Designing a minibinder against a bacterial alpha-2-macroglobulin MG10 domain-containing protein

The target was a bacterial alpha-2-macroglobulin MG10 domain-containing protein from a bioreactor metagenome, possibly a single domain of it.

Target sequence: MDKVRSSGSALKAEKQLLVERIVDNRKTIFPINGQNINKAQQIVKKGDKIITRMVVTTDRNLEFVALKDNRAANLEPVNQLSGCNWKEQVIYYRTVKDASTQYFFNYLPKGTYVFEDEYYVNASGEFSGGTASIQCLYAPEFVGTSAGERLVVF

Starting binder: SKEMRKFMHAVADEVYRVGDISTEKTFKKLQKKVIKAYKKYDKNGDLSISKKELLKLLLKAYEKNDLVELLIDIMKAMRKNQ

The two are predicted to dock like this:
Amino acid sequence: MDKVRSSGSALKAEKQLLVERIVDNRKTIFPINGQNINKAQQIVKKGDKIITRMVVTTDRNLEFVALKDNRAANLEPVNQLSGCNWKEQVIYYRTVKDASTQYFFNYLPKGTYVFEDEYYVNASGEFSGGTASIQCLYAPEFVGTSAGERLVVF
Amino acid sequence: SKEMRKFMHAVADEVYRVGDISTEKTFKKLQKKVIKAYKKYDKNGDLSISKKELLKLLLKAYEKNDLVELLIDIMKAMRKNQ
Repeated sequence: MDKVRSSGSALKAEKQLLVERIVDNRKTIFPINGQNINKAQQIVKKGDKIITRMVVTTDRNLEFVALKDNRAANLEPVNQLSGCNWKEQVIYYRTVKDASTQYFFNYLPKGTYVFEDEYYVNASGEFSGGTASIQCLYAPEFVGTSAGERLVVF
Repeated sequence: SKEMRKFMHAVADEVYRVGDISTEKTFKKLQKKVIKAYKKYDKNGDLSISKKELLKLLLKAYEKNDLVELLIDIMKAMRKNQ
């Protein structure tokens, strides 16, 4: 009984890939796709650092929430340690796997949360940037999946 | 059920406390605590998962070093068997 892909806005995950650049001695974050005033800064090369930004939204307090970030095949986590983490006043367990990073929330209060992870680009080419999926395991009708995007590395 | 919820919180709390299961020692500690919680909350078969099935999931998590999958697999197993 977990066939509902989206229960409206009750539990959502959004994902965006960003590249970090130094512009005029300041860190600047650029989306790797979409409109940008400086396309040269969007060009991703082997060795670059990519930030995965996931925005999780829930309109109610939930328990036993699992968030899965399906990584592009050429992204290697900067932080490869699995374990307990604290961010935005939420405690979660993060597991780094070969093709994904998973997050388990024992409690996820009502709100909107931003989780970011960093990755090194280890190969050039054209890759699926991957999607994030999120599900409340105790009430599986609460499920969400992000849109996909493409990662092109020169 | 209320027992499933309590068991899952107990398992999750122990996962957070252990931190990782990269060694047999830390795995055995986790296994012992999870089985203790299982006996506490499965008095009348309330958890809808056998001890044998739970031990298989624990070994799978140890082999994969994946505590999030353990939590997901336990919850899915209990729900599927209801």

All structures and outcomes here were computed, and none was tested in the laboratory.

Candidate 1 put asparagine in place of His9, histidine in place of Tyr16 and glutamate in place of Asp20. It ranked far lower than the starting binder, which remained the reference, the best design so far. No reliable complex emerged. On helix 1, His9 had hydrogen-bonded to target Glu63, Asn106 and Tyr107, while Tyr16 had lain against target Cys84, Ile91, Tyr92 and Tyr93. Smaller side chains probably could not cover these sites.

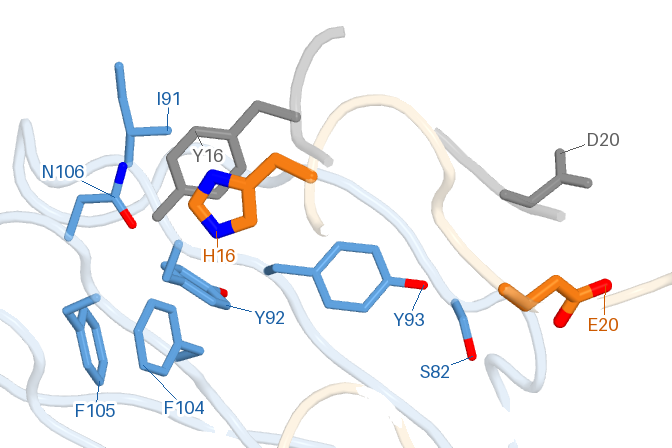
Histidine at 16 and glutamate at 20 near target Ile91, Tyr93 and Asn106, with old side chains gray, new ones orange and target residues blue. Only one of the repeated predictions is pictured each time, with dashes for its possible hydrogen bonds; only those that persist from model to model count as bonds in the text.

Candidate 2 had histidine in place of Arg5 and serine in place of Val15, both on helix 1. The predicted effect was negative. The salt bridge to target Glu63 became a hydrogen bond, and serine hardly reached target Tyr93, where valine had packed. A new hydrogen bond from binder Asp13 to target Asn106 apparently did not compensate.

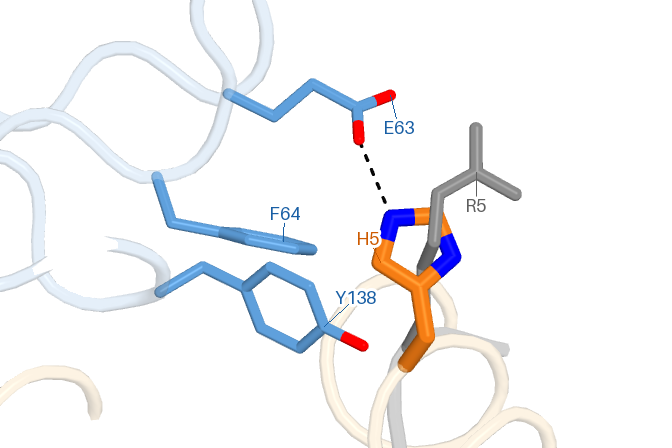
Histidine at 5 with target Glu63, Phe64 and Tyr138.

With asparagine in place of Asp66, glutamate in place of Leu67 and valine in place of Glu69, candidate 3 ranked about level, and the reference stayed. Loop position 66 lost its salt bridge to target Lys97, but Glu67 on helix 4 supplied another and hydrogen-bonded to target Tyr93 and Thr95. Helix 1 lost some contact with target Asn106, so gains and losses may have cancelled.

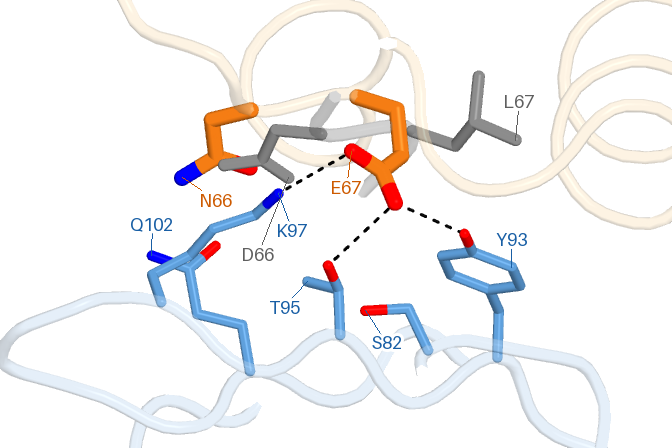
Glutamate at 67 and asparagine at 66 near target Tyr93, Thr95 and Lys97.

Candidate 4, with histidine in place of Asp66 and asparagine in place of Val68, ranked far lower. It could not be placed reliably on the target. Val68 of helix 4 had nestled among target Tyr93, Thr95, Gln102 and Phe104, a partly aromatic site likely to disfavor a polar amide. The acid that paired with target Lys97 was also gone.

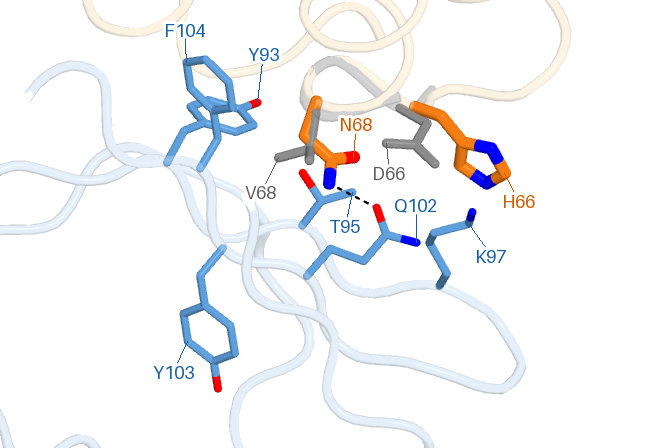
Asparagine at 68 and histidine at 66 near target Tyr93, Lys97 and Phe104.

Asparagine in place of Asp66 and proline in place of Leu71 made candidate 5. The predicted effect was strongly negative, and the binding mode uncertain. Leu71 had rested on target Phe104, and proline there could disrupt helix 4. It was the likelier cause, since candidate 3 had tolerated Asn66.

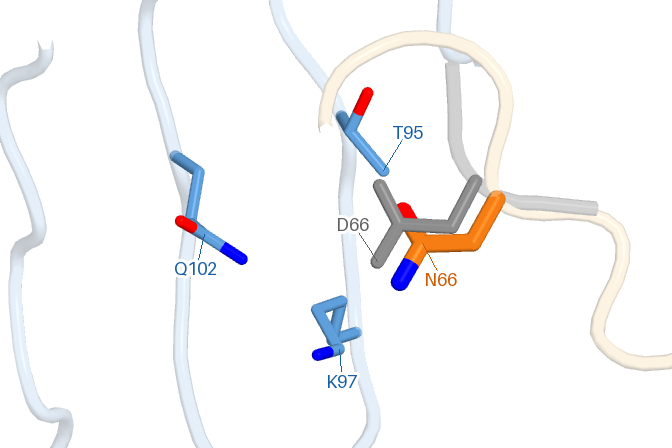
Asparagine at 66, overlaid on the earlier design's pose, with target Thr95, Lys97 and Gln102.

Candidate 6 carried phenylalanine in place of Val68 and glutamine in place of Met75. It was expected to reduce affinity sharply and gave no dependable complex. The ring may have been too bulky for valine's site, while glutamine put a polar group where helix 4 had met target Phe64, Leu137 and Tyr138.

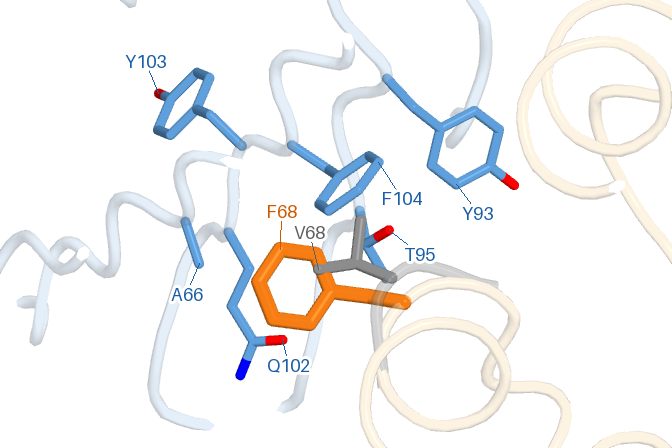
Phenylalanine at 68 among target Tyr93, Thr95, Gln102 and Phe104.

For candidate 7, lysine in place of Arg5 and phenylalanine in place of Leu71, the predicted effect was neutral, and the reference stood. Lysine kept the salt bridge to target Glu63, and phenylalanine still leaned on target Phe104. Each preserved the original chemistry, which probably explained the tolerance.

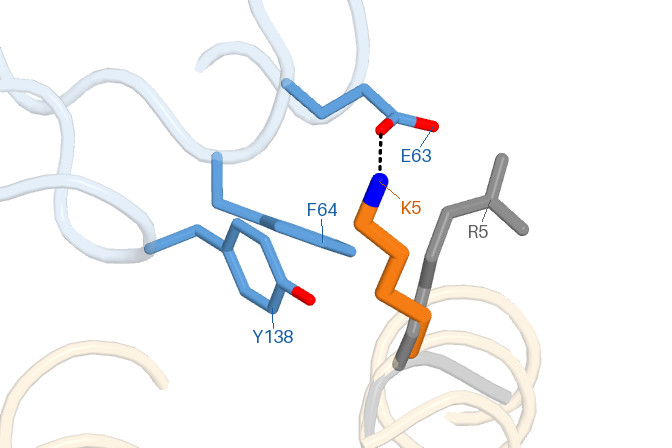
Lysine at 5 with target Glu63, Phe64 and Tyr138.

Candidate 8 had glutamate in place of Lys2 on helix 1 and threonine in place of Ala77 on helix 4. It ranked higher and became the reference. Neither position held a lasting contact with the target, before or after. Binder Tyr16 gained a hydrogen bond to target Asn106 as His9 exchanged its own for packing, but this did not clearly explain the gain.

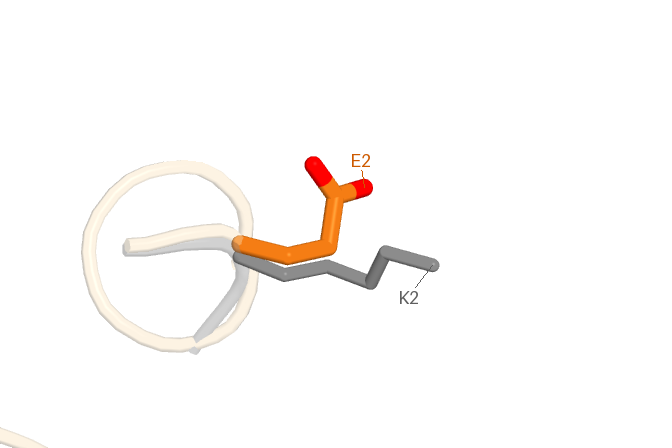
Glutamate at 2, with no target residue close enough to draw.

Candidate 9 added asparagine in place of Asp13, leucine in place of Ile49 and glutamate in place of Lys64. The predicted effect was positive, and all three were carried forward. Position 13 still only grazed target Asn106, while loop position 49 and helix 3 position 64 made no stable target contact. The contacts left the improvement unexplained.

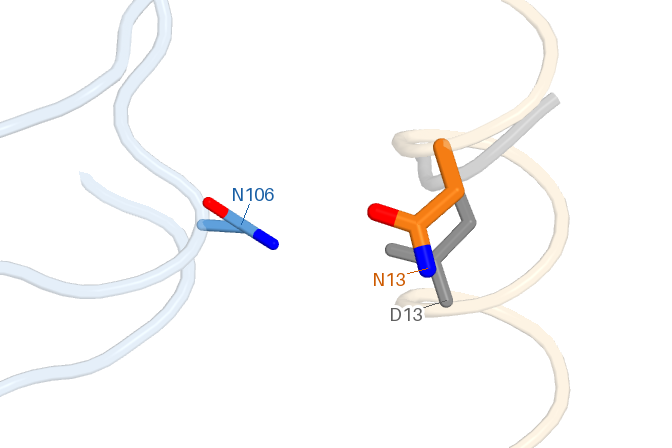
Asparagine at 13 beside target Asn106.

Glutamine in place of Asn65 and asparagine in place of Asp66, in the loop before helix 4, gave candidate 10. It was expected to enhance affinity and became the reference. Position 66 gave up its salt bridge to target Lys97 but gained packing on Thr95 and a hydrogen bond to Gln102, while binder Gln65 stayed peripheral. The backbone of binder Glu64 now bonded to target Lys97, and binder Val68 reached target Tyr103, suggesting a closer fit.

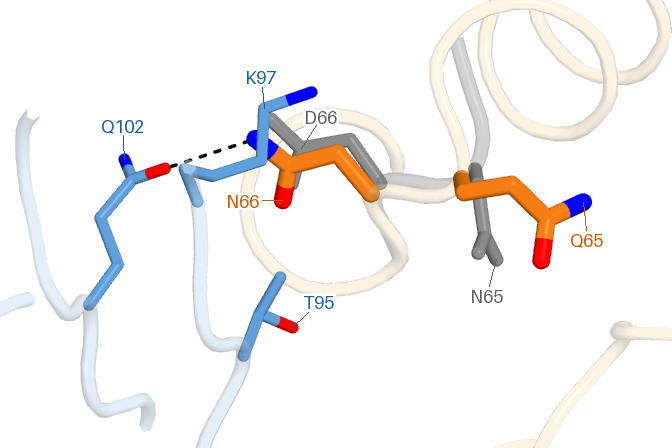
Asparagine at 66 and glutamine at 65 near target Thr95, Lys97 and Gln102.

Candidate 11, with serine in place of Glu64 and glycine in place of Val68, ranked far lower. Position 64 lost its backbone bond to target Lys97. Glycine hydrogen-bonded to target Thr95 through its backbone but left valine's site empty, probably the greater loss. Binder His9 also separated from target Tyr107.

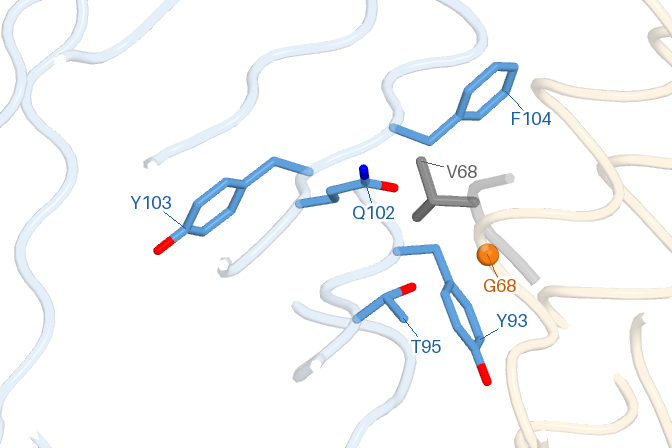
Glycine at 68 with target Tyr93, Thr95 and Phe104.

In candidate 12, tyrosine in place of Arg5 and proline in place of Val68 had a strongly negative predicted effect. No trustworthy pose was found. Tyrosine could not form the salt bridge to target Glu63, and proline may have fitted poorly against target Tyr93 and Phe104.

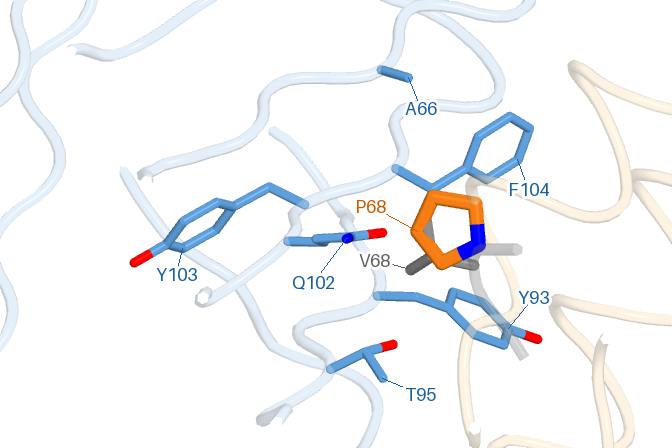
Proline at 68 among target Tyr93, Gln102 and Phe104.

Candidate 13 combined asparagine in place of Arg5, methionine in place of Tyr16 and aspartate in place of Glu64. It ranked lower. Methionine kept most of tyrosine's packing but lost the hydrogen bonds to target Asn106 and the Phe104 backbone. Asn5 hydrogen-bonded to target Glu63 and Tyr138 but lacked the salt bridge and the packing on Phe64. Asp64 retained the backbone bond to target Lys97, so the helix 1 substitutions were the likelier causes.

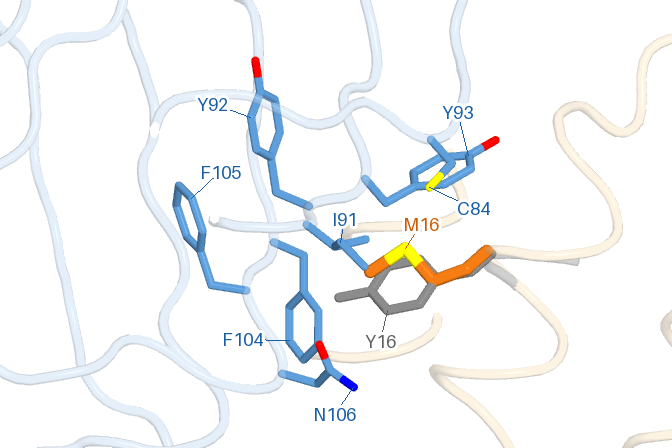
Methionine at 16 with target Cys84, Ile91, Tyr92 and Tyr93.

Glycine in place of Arg5 and valine in place of Leu71, in candidate 14, were expected to reduce affinity greatly. The binder's placement became uncertain. Glycine offered nothing to target Glu63 or Phe64, and valine may have been too short to reach target Phe104.

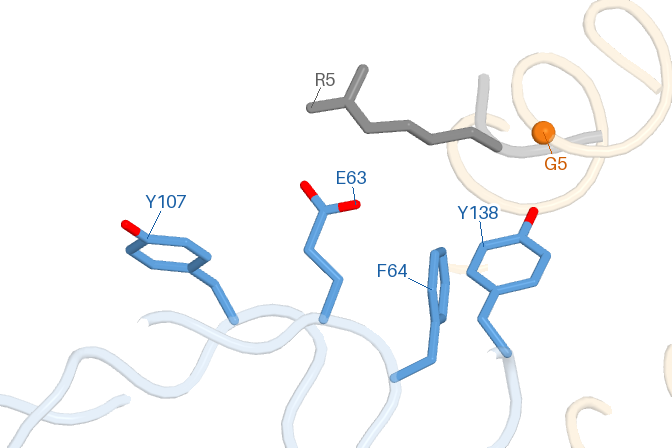
Glycine at 5 near target Glu63, Phe64 and Tyr138.

Candidate 15, with valine in place of Ile21 and lysine in place of Leu59, ranked about the same and was not carried forward. These positions, in a loop and on helix 3, had no persistent target contact in either design, consistent with the neutral result.

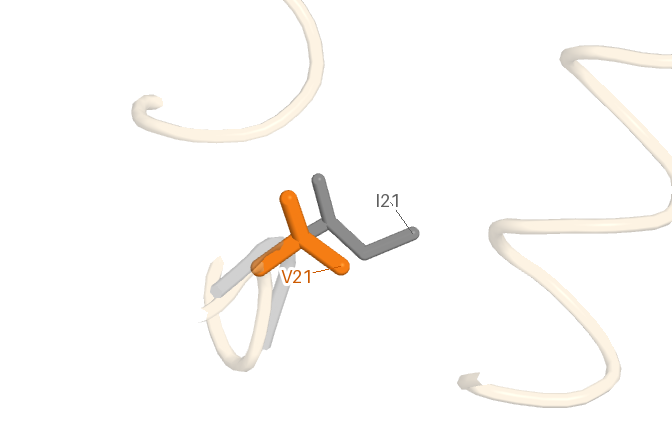
Valine at 21, with no target residue within drawing range.

Candidate 16 had leucine in place of Ser1 and phenylalanine in place of Tyr16. The predicted effect was negative. Leucine kept the backbone bond to target Tyr138 and added packing there. Phenylalanine retained most of the ring contacts but lost target Cys84 and the hydrogen bonds to Phe104 and Asn106, suggesting that tyrosine's hydroxyl mattered.

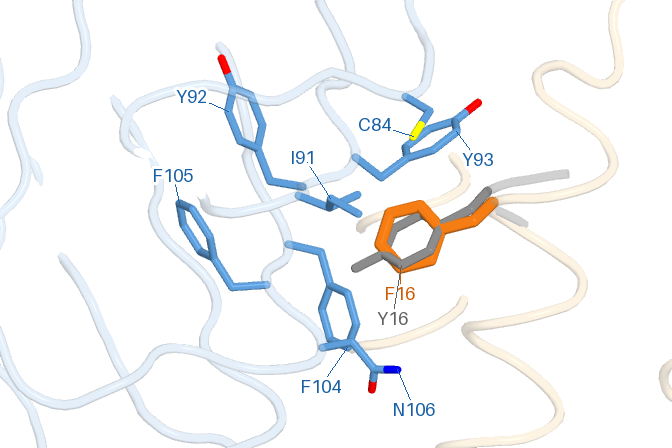
Phenylalanine at 16 with target Ile91, Tyr93, Phe104 and Asn106.

With aspartate in place of Asn13, lysine in place of Gln31 and isoleucine in place of Leu49, candidate 17 ranked lower. It undid two substitutions from candidate 9 and altered helix 2. Position 13 still just brushed target Asn106 and the others stayed off the interface, so the contacts offered no explanation.

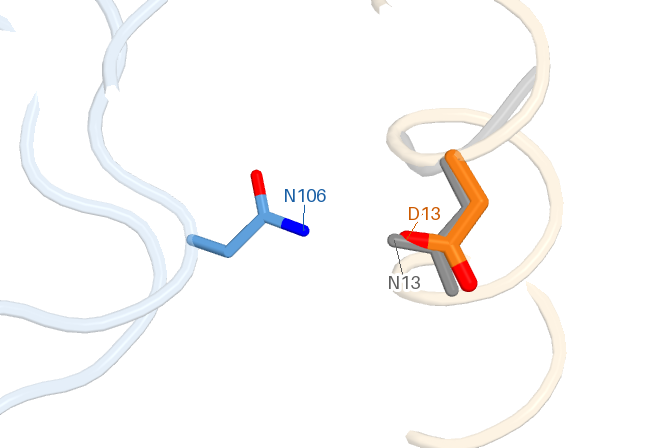
Aspartate at 13 beside target Asn106.

Candidate 18 put alanine in place of Ser1 and isoleucine in place of Met8. It was expected to reduce affinity. The N-terminal residue lost its backbone hydrogen bond to target Tyr138. Isoleucine still packed against target Phe64, though its branched side chain may have suited helix 1 less well.

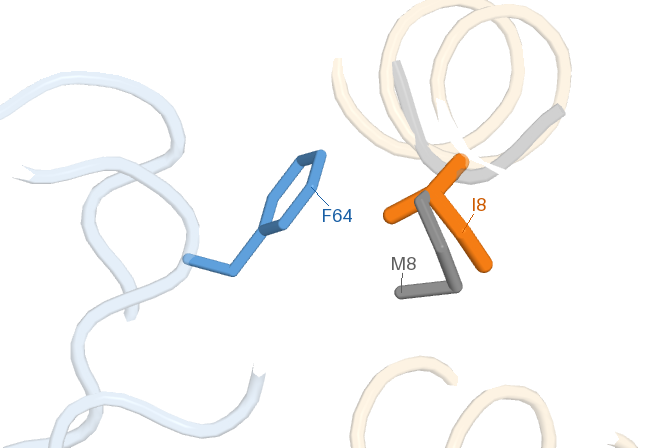
Isoleucine at 8 against target Phe64.

Candidate 10 was the best design overall, ranking far higher than the start, with a confidently predicted interface. It carried Glu2, Asn13, Leu49, Glu64, Gln65, Asn66 and Thr77.

Final binder: SEEMRKFMHAVANEVYRVGDISTEKTFKKLQKKVIKAYKKYDKNGDLSLSKKELLKLLLKAYEEQNLVELLIDIMKTMRKNQ

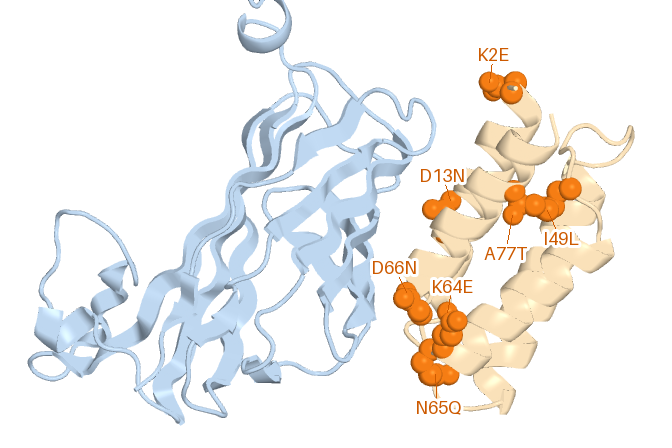
The final complex, with the target pale blue, the binder pale orange and side chains that differ from the start as orange spheres.

The predictions favored a binder that met this target with helices 1 and 4, although substitutions always came in groups and individual roles were inferred. On helix 1, they favored arginine or lysine at 5 for target Glu63, histidine at 9 between target Glu63 and Tyr107, and tyrosine at 16 for both packing and hydrogen bonding. Binder Met8 and Val15 covered target Phe64 and Tyr93. On helix 4, they favored valine at 68, a large hydrophobic residue at 71 against target Phe104, and the original Ile72 and Met75 over target Leu137. In the preceding loop, Asn66 together with Gln65 was preferred to the original pair.

The predictions argued against losing the positive charge at 5, the hydroxyl at 16 or the backbone bond from position 1 to target Tyr138. They also disfavored polar, bulky, glycine or proline replacements at 68, and proline or valine at 71.